# Side-chain changes in a minibinder against a molybdopterin synthase sulfur carrier subunit

The target was the molybdopterin synthase sulfur carrier subunit from Actinomycetota.

Target sequence: MATVRLFAAARDAAGTGRDELPGDTVGDVLSAARERYGPAFEAVLGTCKIWVNGEPAGPTDSIGTADELAVLPPVSGG

Starting binder sequence: SREAEIRAAADLAIGLIRFGALKNREEIEDLVRVVERGLDRAARRFPRAVRRMRRRLRRVARTHRRRLQ

Structure prediction before any mutation:
């Protein structure tokens, strides 16, 4: 289980700002997020930057129980 | 570059705070903490950039936290 933090539009789409999700990689955790939160969240996720422990991360990066994945949507222009 | 990434992360967070995308003080504080974890990791290699971005991030967060109470 990895800790996931969701902000702004991602928080709104998920219905929560924090969750625990399974997965051994960033990609696995994001797949679990898509399954849990549904298609509206999936659409928002496609616009988001993904950070692990405050650093940019890619889908094959390993993630463990001490790690924190953040979902950061772009600034909405309006 | 790593310095450009640091700046981009801080700019994204500042934008989210300034444009009212965050609901409450806790969400602002959580975002600041996430960004500062990355800044702390970069501080040894890019101390001036990190110091500048931390100052700017904290100033914006302080200003906008007051407006959400």
């Amino acid at each position: 289980m990895a800790t996931v933090r969701l902000f702004a539009a991602a928080r709104d789409a998920a219905g929560t700002g924090r969750d625990e999700l399974p997965g051994d990689t960033v990609g696995d955790v994001l797949s679990a997020a898509r399954e849990r939160y549904g298609p509206a969240f999936e659409a928002v996720l496609g616009t988001c930057k993904i950070w692990v422990n405050g650093e940019p991360a890619g889908p094959t990066d390993s993630i463990g129980t001490a790690d924190e994945l953040a979902v950061l949507p772009p600034v909405s222009g309006g | 570059s790593r310095e450009a990434e640091i700046r981009a992360a801080a700019d994204l967070a500042i934008g989210l705070i300034r444009f009212g995308a965050l609901k409450n003080r806790e969400e602002i504080e959580d975002l600041v903490r996430v960004v500062e974890r990355g800044l702390d990791r970069a501080a040894r290699r890019f101390p001036r950039a990190v110091r500048r971005m931390r100052r700017r991030l904290r100033r914006v967060a302080r200003t906008h936290r007051r407006r959400l109470q």

All structures and binding effects described here were predicted by computation, and none was measured.

## 1. Asp30 to Ser

The starting design served as the first reference. Its Asp30, in helix 2, formed a salt bridge with target Arg5 and lay against Phe7. When introduced into this binder, Asp30 to Ser had essentially no effect on predicted binding. Serine hydrogen-bonded to Arg5 and still touched Phe7, while binder Glu26 gained a salt bridge with target Arg11. These contacts may have offset the lost ion pair. The change was not kept.

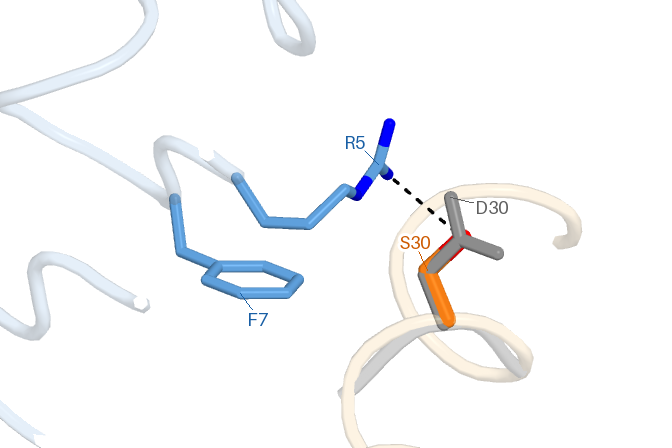
Asp30 to Ser, with the old side chain in gray, the new one in orange and target Arg5 and Phe7 in blue. Throughout, dashed lines are the polar contacts of just the one model drawn; the text counts only contacts that most of the models share.

## 2. Gly38 to Leu

Binder Gly38, in helix 2, only grazed target Asn53 and Gly54. In the Gly38 to Leu mutant, the predicted interaction was weakened. Leucine pressed against Gly54, which suggested that this target loop left little room for a bulky neighbor. Glycine was retained.

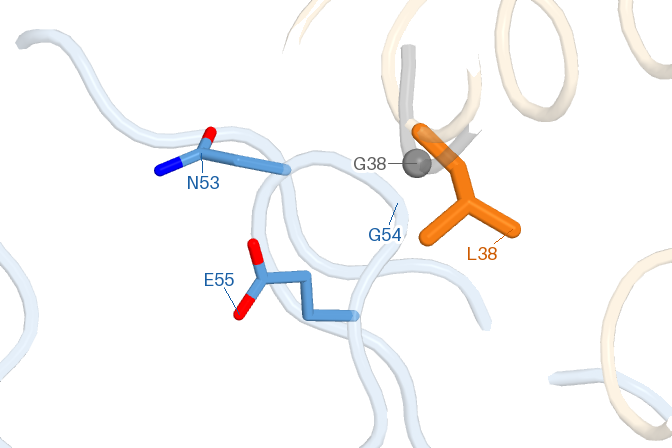
Gly38 to Leu, beside target Asn53, Gly54 and Glu55.

## 3. Val34 to Met

Binder Val34, in helix 2, rested against target Phe7 and Ala70. As for Val34 to Met, the binder was predicted to bind about as well as before. Methionine gave up Phe7, kept Ala70 and reached target Trp51, Asn53, Gly54 and Glu68, while binder Arg41 gained a hydrogen bond to the Asn53 backbone. The wider reach may only have balanced the cost of ordering a flexible side chain. The reference was unchanged.

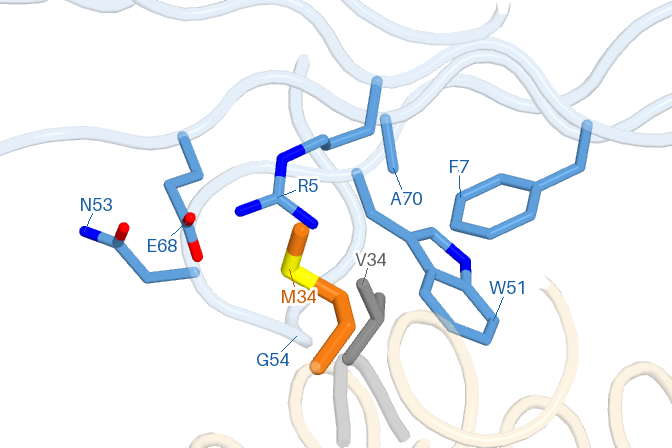
Val34 to Met, among target Phe7, Trp51, Asn53, Gly54, Glu68 and Ala70.

## 4. Glu27 to Val

Binder Glu27, in helix 2, lay against target Phe7 and Arg11, forming a salt bridge with the arginine and a hydrogen bond to the backbone of target Ala8. When introduced, Glu27 to Val greatly impaired predicted binding. Only the Phe7 contact survived. Valine has neither a charge nor a side-chain hydrogen-bond acceptor, so the loss of the polar contacts was the likely cause. Glutamate stayed.

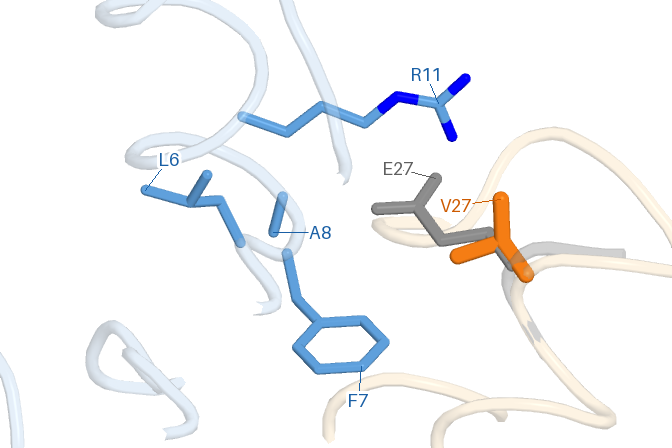
Glu27 to Val, facing target Leu6, Phe7, Ala8 and Arg11.

## 5. Arg41 to Ser

Binder Arg41, in helix 2, leaned on target Glu55 and formed a salt bridge with it. In the Arg41 to Ser mutant, the modelled interaction was preserved. Serine hydrogen-bonded to Glu55, and binder Arg2 also lost its salt bridge to that residue. Ion pairs here apparently contributed little, as often happens where water competes for the charges. The change was not adopted.

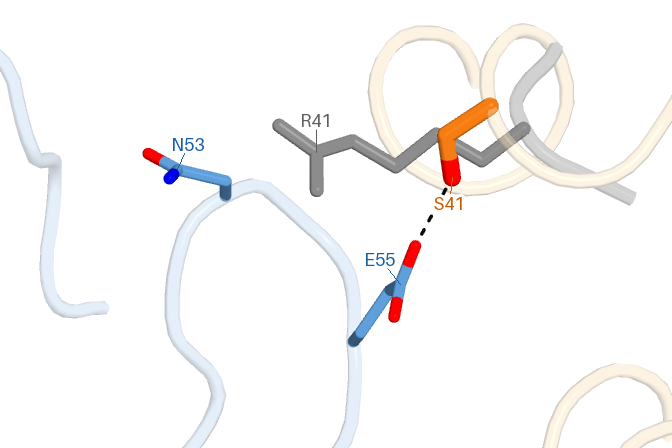
Arg41 to Ser, near target Asn53 and Glu55.

## 6. Glu5 to Trp and Gly15 to Leu

In binder helix 1, Glu5 made only glancing contact with target Pro56, as did Gly15 with target Val75. With Glu5 to Trp and Gly15 to Leu together, the binder ended up with worse predicted binding. Each new side chain settled against its target neighbor, and binder Asp30 lost its salt bridge with target Arg5. Since mutant 1 had tolerated that loss, added bulk seemed the likelier cause, although neither change was isolated. Both were discarded.

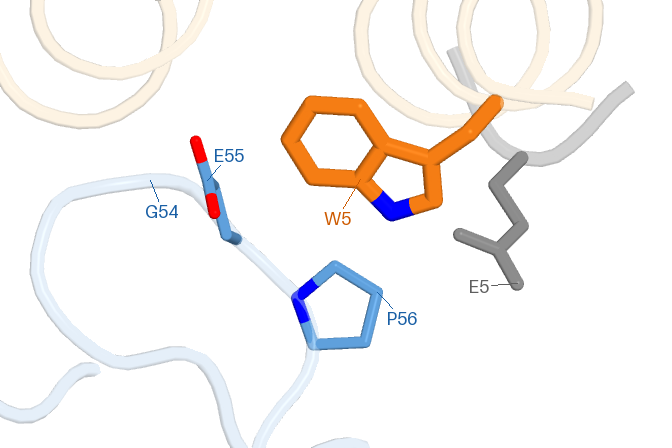
Glu5 to Trp, beside target Gly54, Glu55 and Pro56.

## 7. Ala9 to Met and Ala21 to Gln

Binder Ala9, in helix 1, touched target Trp51, and Ala21, in the following loop, brushed target Ala8. When introduced together, Ala9 to Met and Ala21 to Gln improved predicted binding. Methionine contacted target Trp51 and Gly54. Glutamine lay along target Val75 and Ser76 and hydrogen-bonded to both the backbone and side chain of that serine. Binder Glu5 also settled against target Pro56.

Better coverage of the aromatic ring, new polar contacts with the target's tail, or both could have explained the gain. This mutant became the reference.

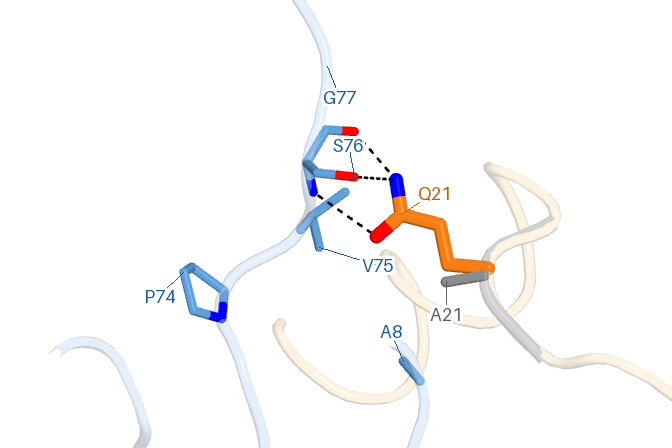
Ala21 to Gln, with target Ala8, Pro74, Val75, Ser76 and Gly77.

## 8. Leu22 to Val

Leu22, in the binder loop, sat against target Ala8. In the Leu22 to Val mutant, the computed interaction was preserved. The shorter valine scarcely reached Ala8, and contacts were lost between binder Met9 and target Gly54 and between binder Leu12 and target Leu72. These contacts seemed to carry little weight. Leucine was retained.

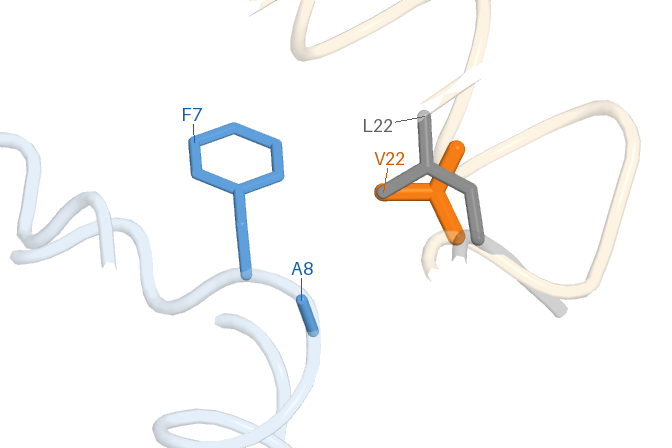
Leu22 to Val, near target Phe7 and Ala8.

## 9. Phe19 to Ser and Asp30 to Asn

Binder Phe19, in helix 1, contacted target Val75, while Asp30 paired with target Arg5 and touched Phe7. As for Phe19 to Ser with Asp30 to Asn, the binder was expected to bind about as well as before. Serine hardly reached Val75, and asparagine stayed against Arg5 and Phe7 without the salt bridge.

Binder Gln21 lost its Val75 contact and its hydrogen bond to the target Ser76 backbone. Binder Glu5 drew away from target Pro56, while binder Val34 gained contact with target Ala70. Neither the ring at position 19 nor the charge at position 30 appeared essential. The reference stood.

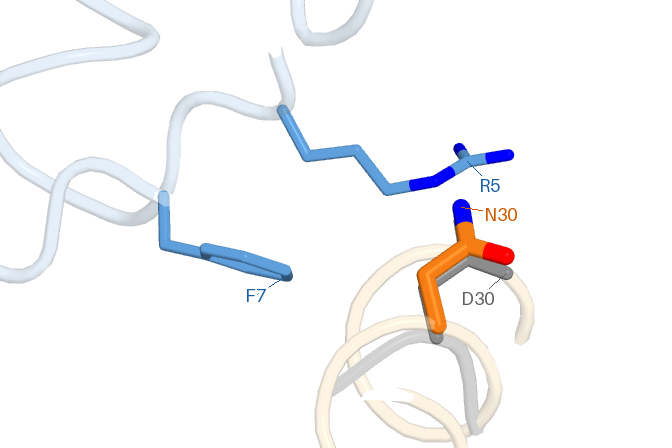
Asp30 to Asn, facing target Arg5 and Phe7.

## 10. Asn24 to Ser

Asn24, in the binder loop, made marginal contact with target Arg11. When introduced into this binder, Asn24 to Ser improved predicted binding. Serine had no persistent contact with the target, and binder Glu5 eased away from target Pro56, so the contacts did not explain the gain. An effect on the shape of the loop was one possibility. The change was carried forward, joining Met9 and Gln21 in the new reference.

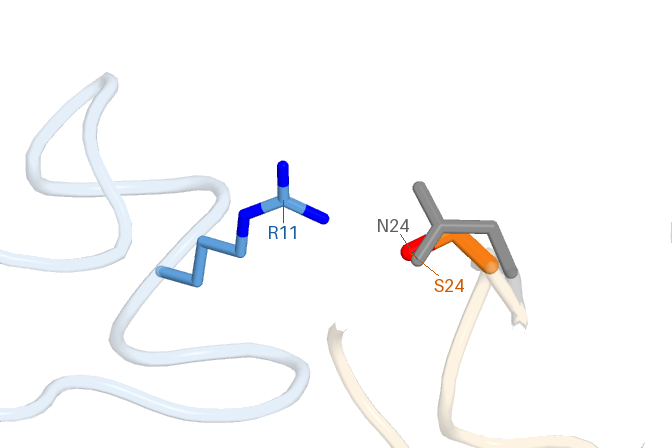
Asn24 to Ser, near target Arg11.

## 11. Met9 to Trp

Binder Met9 lay against target Trp51 and Gly54. In the Met9 to Trp mutant, the predicted interaction was weakened. Tryptophan kept both neighbors and reached target Leu72, as did binder Leu16 and Leu31. However, binder Val34 and Val35 lost contact with Trp51. The large, rigid ring may have crowded helix 2 away from a surface that methionine could share with it. Methionine stayed.

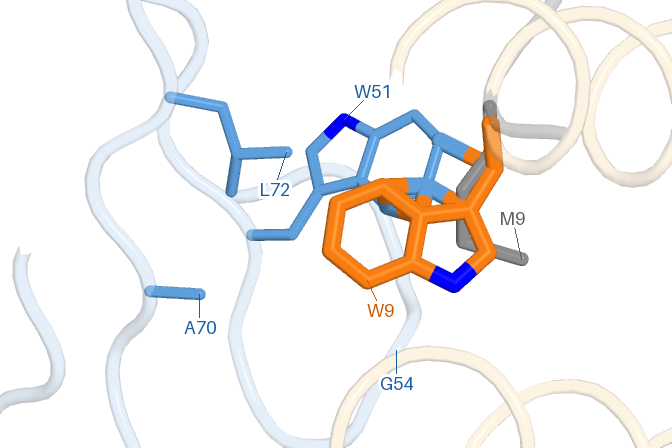
Met9 to Trp, among target Trp51, Gly54, Ala70 and Leu72.

## 12. Gln21 to Val and Arg37 to His

Binder Gln21 hydrogen-bonded to target Ser76. Binder Arg37, in helix 2, hydrogen-bonded to target Asn53 and formed a salt bridge with Glu68. With Gln21 to Val and Arg37 to His, the binder ended up with far worse predicted binding. Valine touched target Ala8 instead of Ser76, and histidine remained against Asn53 without either polar interaction. Histidine, shorter and mostly neutral, was probably a poor partner for Glu68, but the loss could not be divided between the changes. Neither was kept.

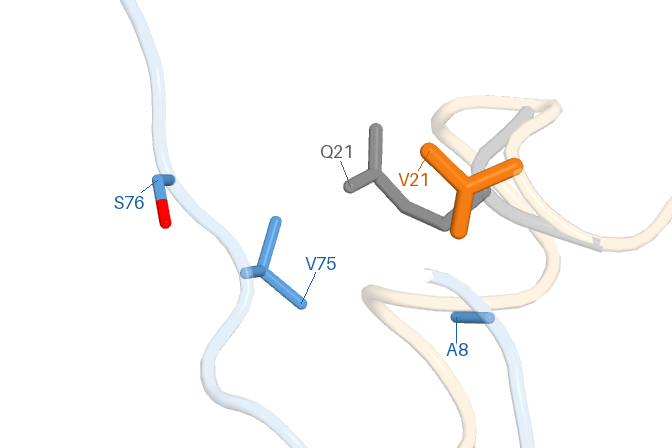
Gln21 to Val, with target Ala8, Val75 and Ser76.

## 13. Leu16 to Ile and Ser24 to Trp

Binder Leu16, in helix 1, contacted target Val75, whereas Ser24 had no lasting partner on the target. When introduced together, Leu16 to Ile and Ser24 to Trp severely impaired modelled binding. Isoleucine contacted target Leu72 instead, and tryptophan only skimmed target Arg11. Binder Leu12 lost target Pro74, and binder Gln21 lost its close fit against target Ser76 and its hydrogen bond to that backbone. Branching near the helix backbone or bulk in the loop may have disturbed the fit along the target's tail. The reference was unchanged.

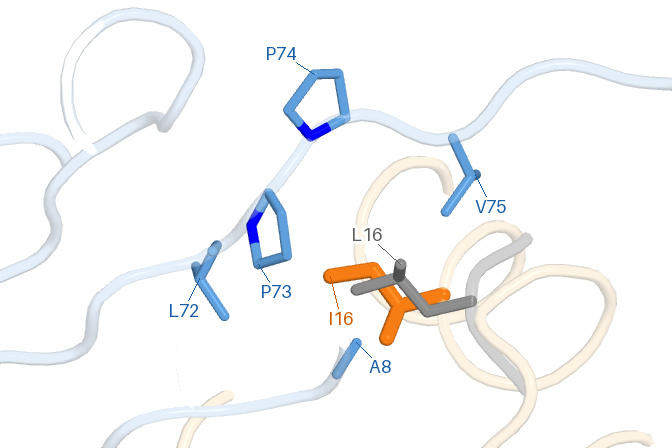
Leu16 to Ile, with target Ala8, Leu72, Pro73, Pro74 and Val75.

## 14. Gly15 to Val and Arg37 to Leu

Binder Gly15 lay just within reach of target Val75, and Arg37 engaged target Asn53 and Glu68. In the mutant combining Gly15 to Val and Arg37 to Leu, the predicted interaction was greatly weakened. Valine pressed on Val75, and leucine touched Asn53 without the hydrogen bond or salt bridge. Binder Leu22 gained contact with target Phe7, but binder Leu12 lost target Lys49 and Pro74, and Gln21 lost its bond to the target Ser76 backbone.

Loss of arginine's polar contacts, as in mutant 12, and crowding at position 15, as suspected in mutant 6, were both plausible causes. Both changes were dropped.

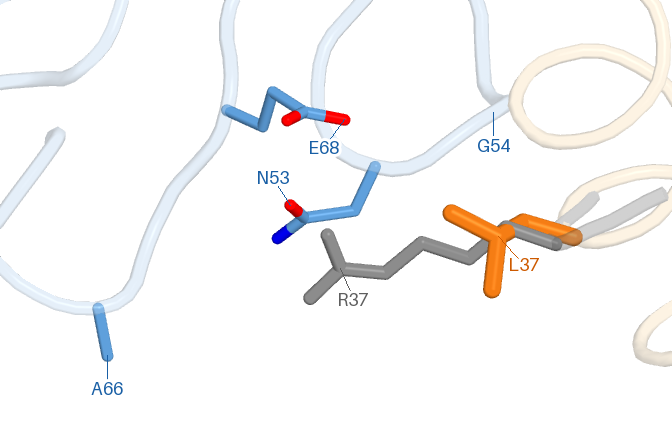
Arg37 to Leu, facing target Asn53, Gly54, Ala66 and Glu68.

## 15. Glu5 to Gln

Binder Glu5 only brushed target Pro56 in the reference. As for Glu5 to Gln, the binder was predicted to bind about as well as before. Glutamine made the same faint contact, and binder Met9 additionally reached target Glu55 and Pro56. The charge at this peripheral position seemed unimportant. Glutamate was retained.

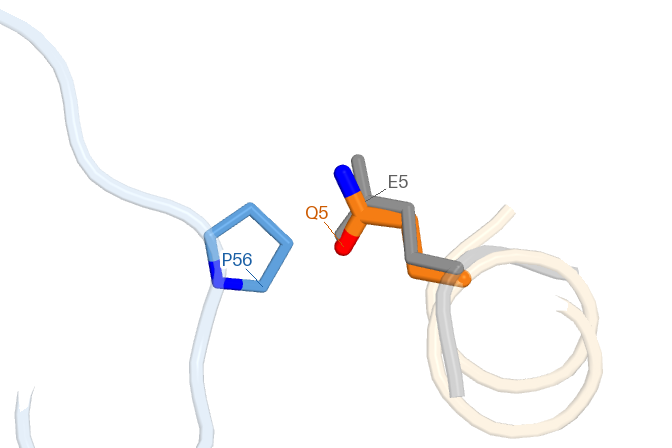
Glu5 to Gln, near target Pro56.

## 16. Met9 to Ala and Gln21 to Ala

Binder Met9 contacted target Trp51 and Gly54, and Gln21 hydrogen-bonded to target Ser76. When introduced with Ser24 still in place, the reversions Met9 to Ala and Gln21 to Ala impaired predicted binding. Ala9 kept only Trp51, and Ala21 left Ser76 for a faint contact with target Ala8. Alanine presumably lacked the reach needed at one or both positions, in agreement with mutant 7. The longer side chains stayed.

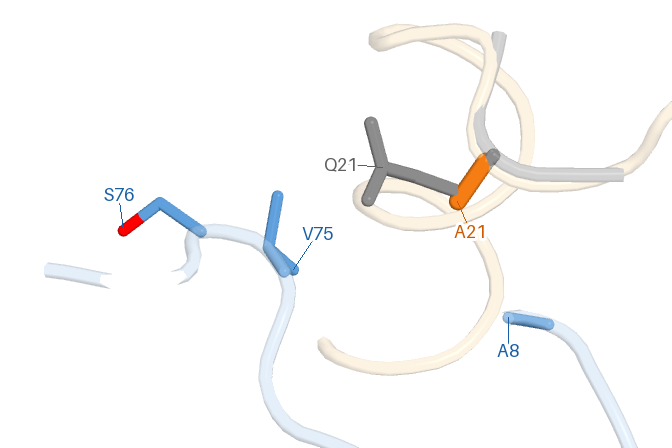
Gln21 to Ala, with target Ala8, Val75 and Ser76.

## 17. Leu22 to Val alongside Ser24

Binder Leu22 still rested on target Ala8 in the reference containing Ser24. In this Leu22 to Val mutant, the computed interaction was again preserved. Valine only grazed target Phe7 and Ala8. Binder Glu5 gained contact with target Pro56, while binder Leu12 lost target Lys49. As in mutant 8, leucine's extra length appeared dispensable. The change was not kept.

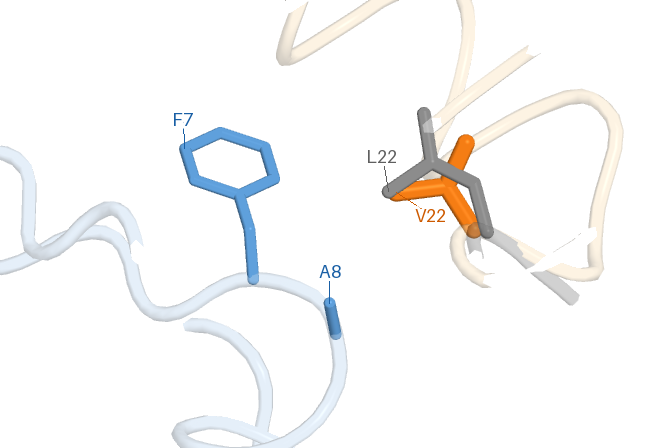
Leu22 to Val, beside target Phe7 and Ala8.

## 18. Glu26 to Gln and Val34 to Thr

In binder helix 2, Glu26 made no sustained contact with the target, while Val34 touched target Phe7 and Trp51. With Glu26 to Gln and Val34 to Thr, predicted binding ended up about the same. Glutamine likewise found no partner. Threonine kept Trp51, lost Phe7 and hydrogen-bonded to target Glu68, and binder Met9 reached target Glu55 and Pro56. Similar in shape to valine, threonine may have traded a nonpolar contact for a polar one of comparable value. Neither change was adopted.

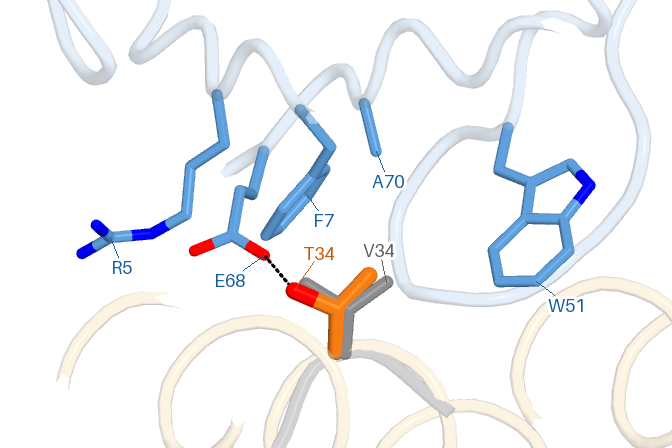
Val34 to Thr, among target Arg5, Phe7, Trp51, Glu68 and Ala70.

## The final design and what the predictions favored

The best design was mutant 10, which carried Ala9 to Met, Ala21 to Gln and Asn24 to Ser. It was predicted to bind far better than the starting design, and its interface was modelled with confidence.

Final binder sequence: SREAEIRAMADLAIGLIRFGQLKSREEIEDLVRVVERGLDRAARRFPRAVRRMRRRLRRVARTHRRRLQ

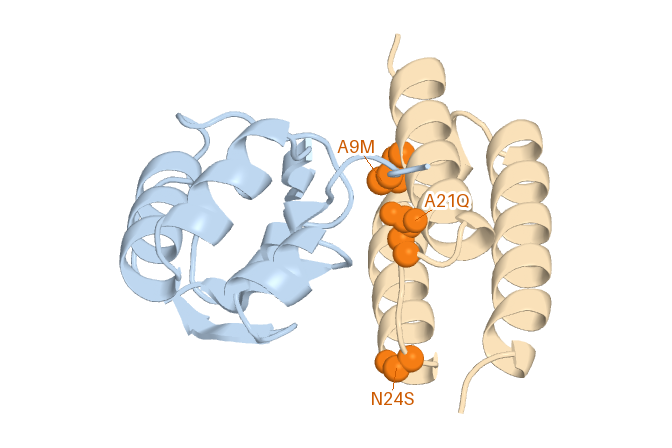
The final complex, with the target in pale blue, the binder in pale orange and the side chains that differ from the start as orange spheres.

The predictions favored a nonpolar center flanked by specific polar contacts. Binder Met9, Leu31, Val34 and Val35 covered the target's Phe7 and Trp51 rings, while binder Leu12, Leu16 and Phe19 lay along target Leu72, Pro74 and Val75. The clearest polar preference was for glutamate at binder position 27, facing target Arg11 and the Ala8 backbone. Arginine at position 37, facing target Asn53 and Glu68, also appeared important, although it was replaced only in double mutants.

Flexible methionine at binder position 9 and hydrogen-bonding glutamine at position 21 were favored as a pair. Serine at position 24 was favored on its own, despite lacking a stable target contact. Binder positions 5, 19, 22, 26, 30, 34 and 41 each accepted at least one replacement with little predicted effect.

The predictions disfavored valine at binder position 27, tryptophan at 9 and leucine in place of Gly38. On the less direct evidence of double mutants, they also argued against enlarging Gly15, removing Arg37, or placing tryptophan at 5 or 24, isoleucine at 16 or valine at 21. Added bulk often made new contacts without improving predicted binding, so the favored side chains were those that reached the target while leaving its main existing contacts intact.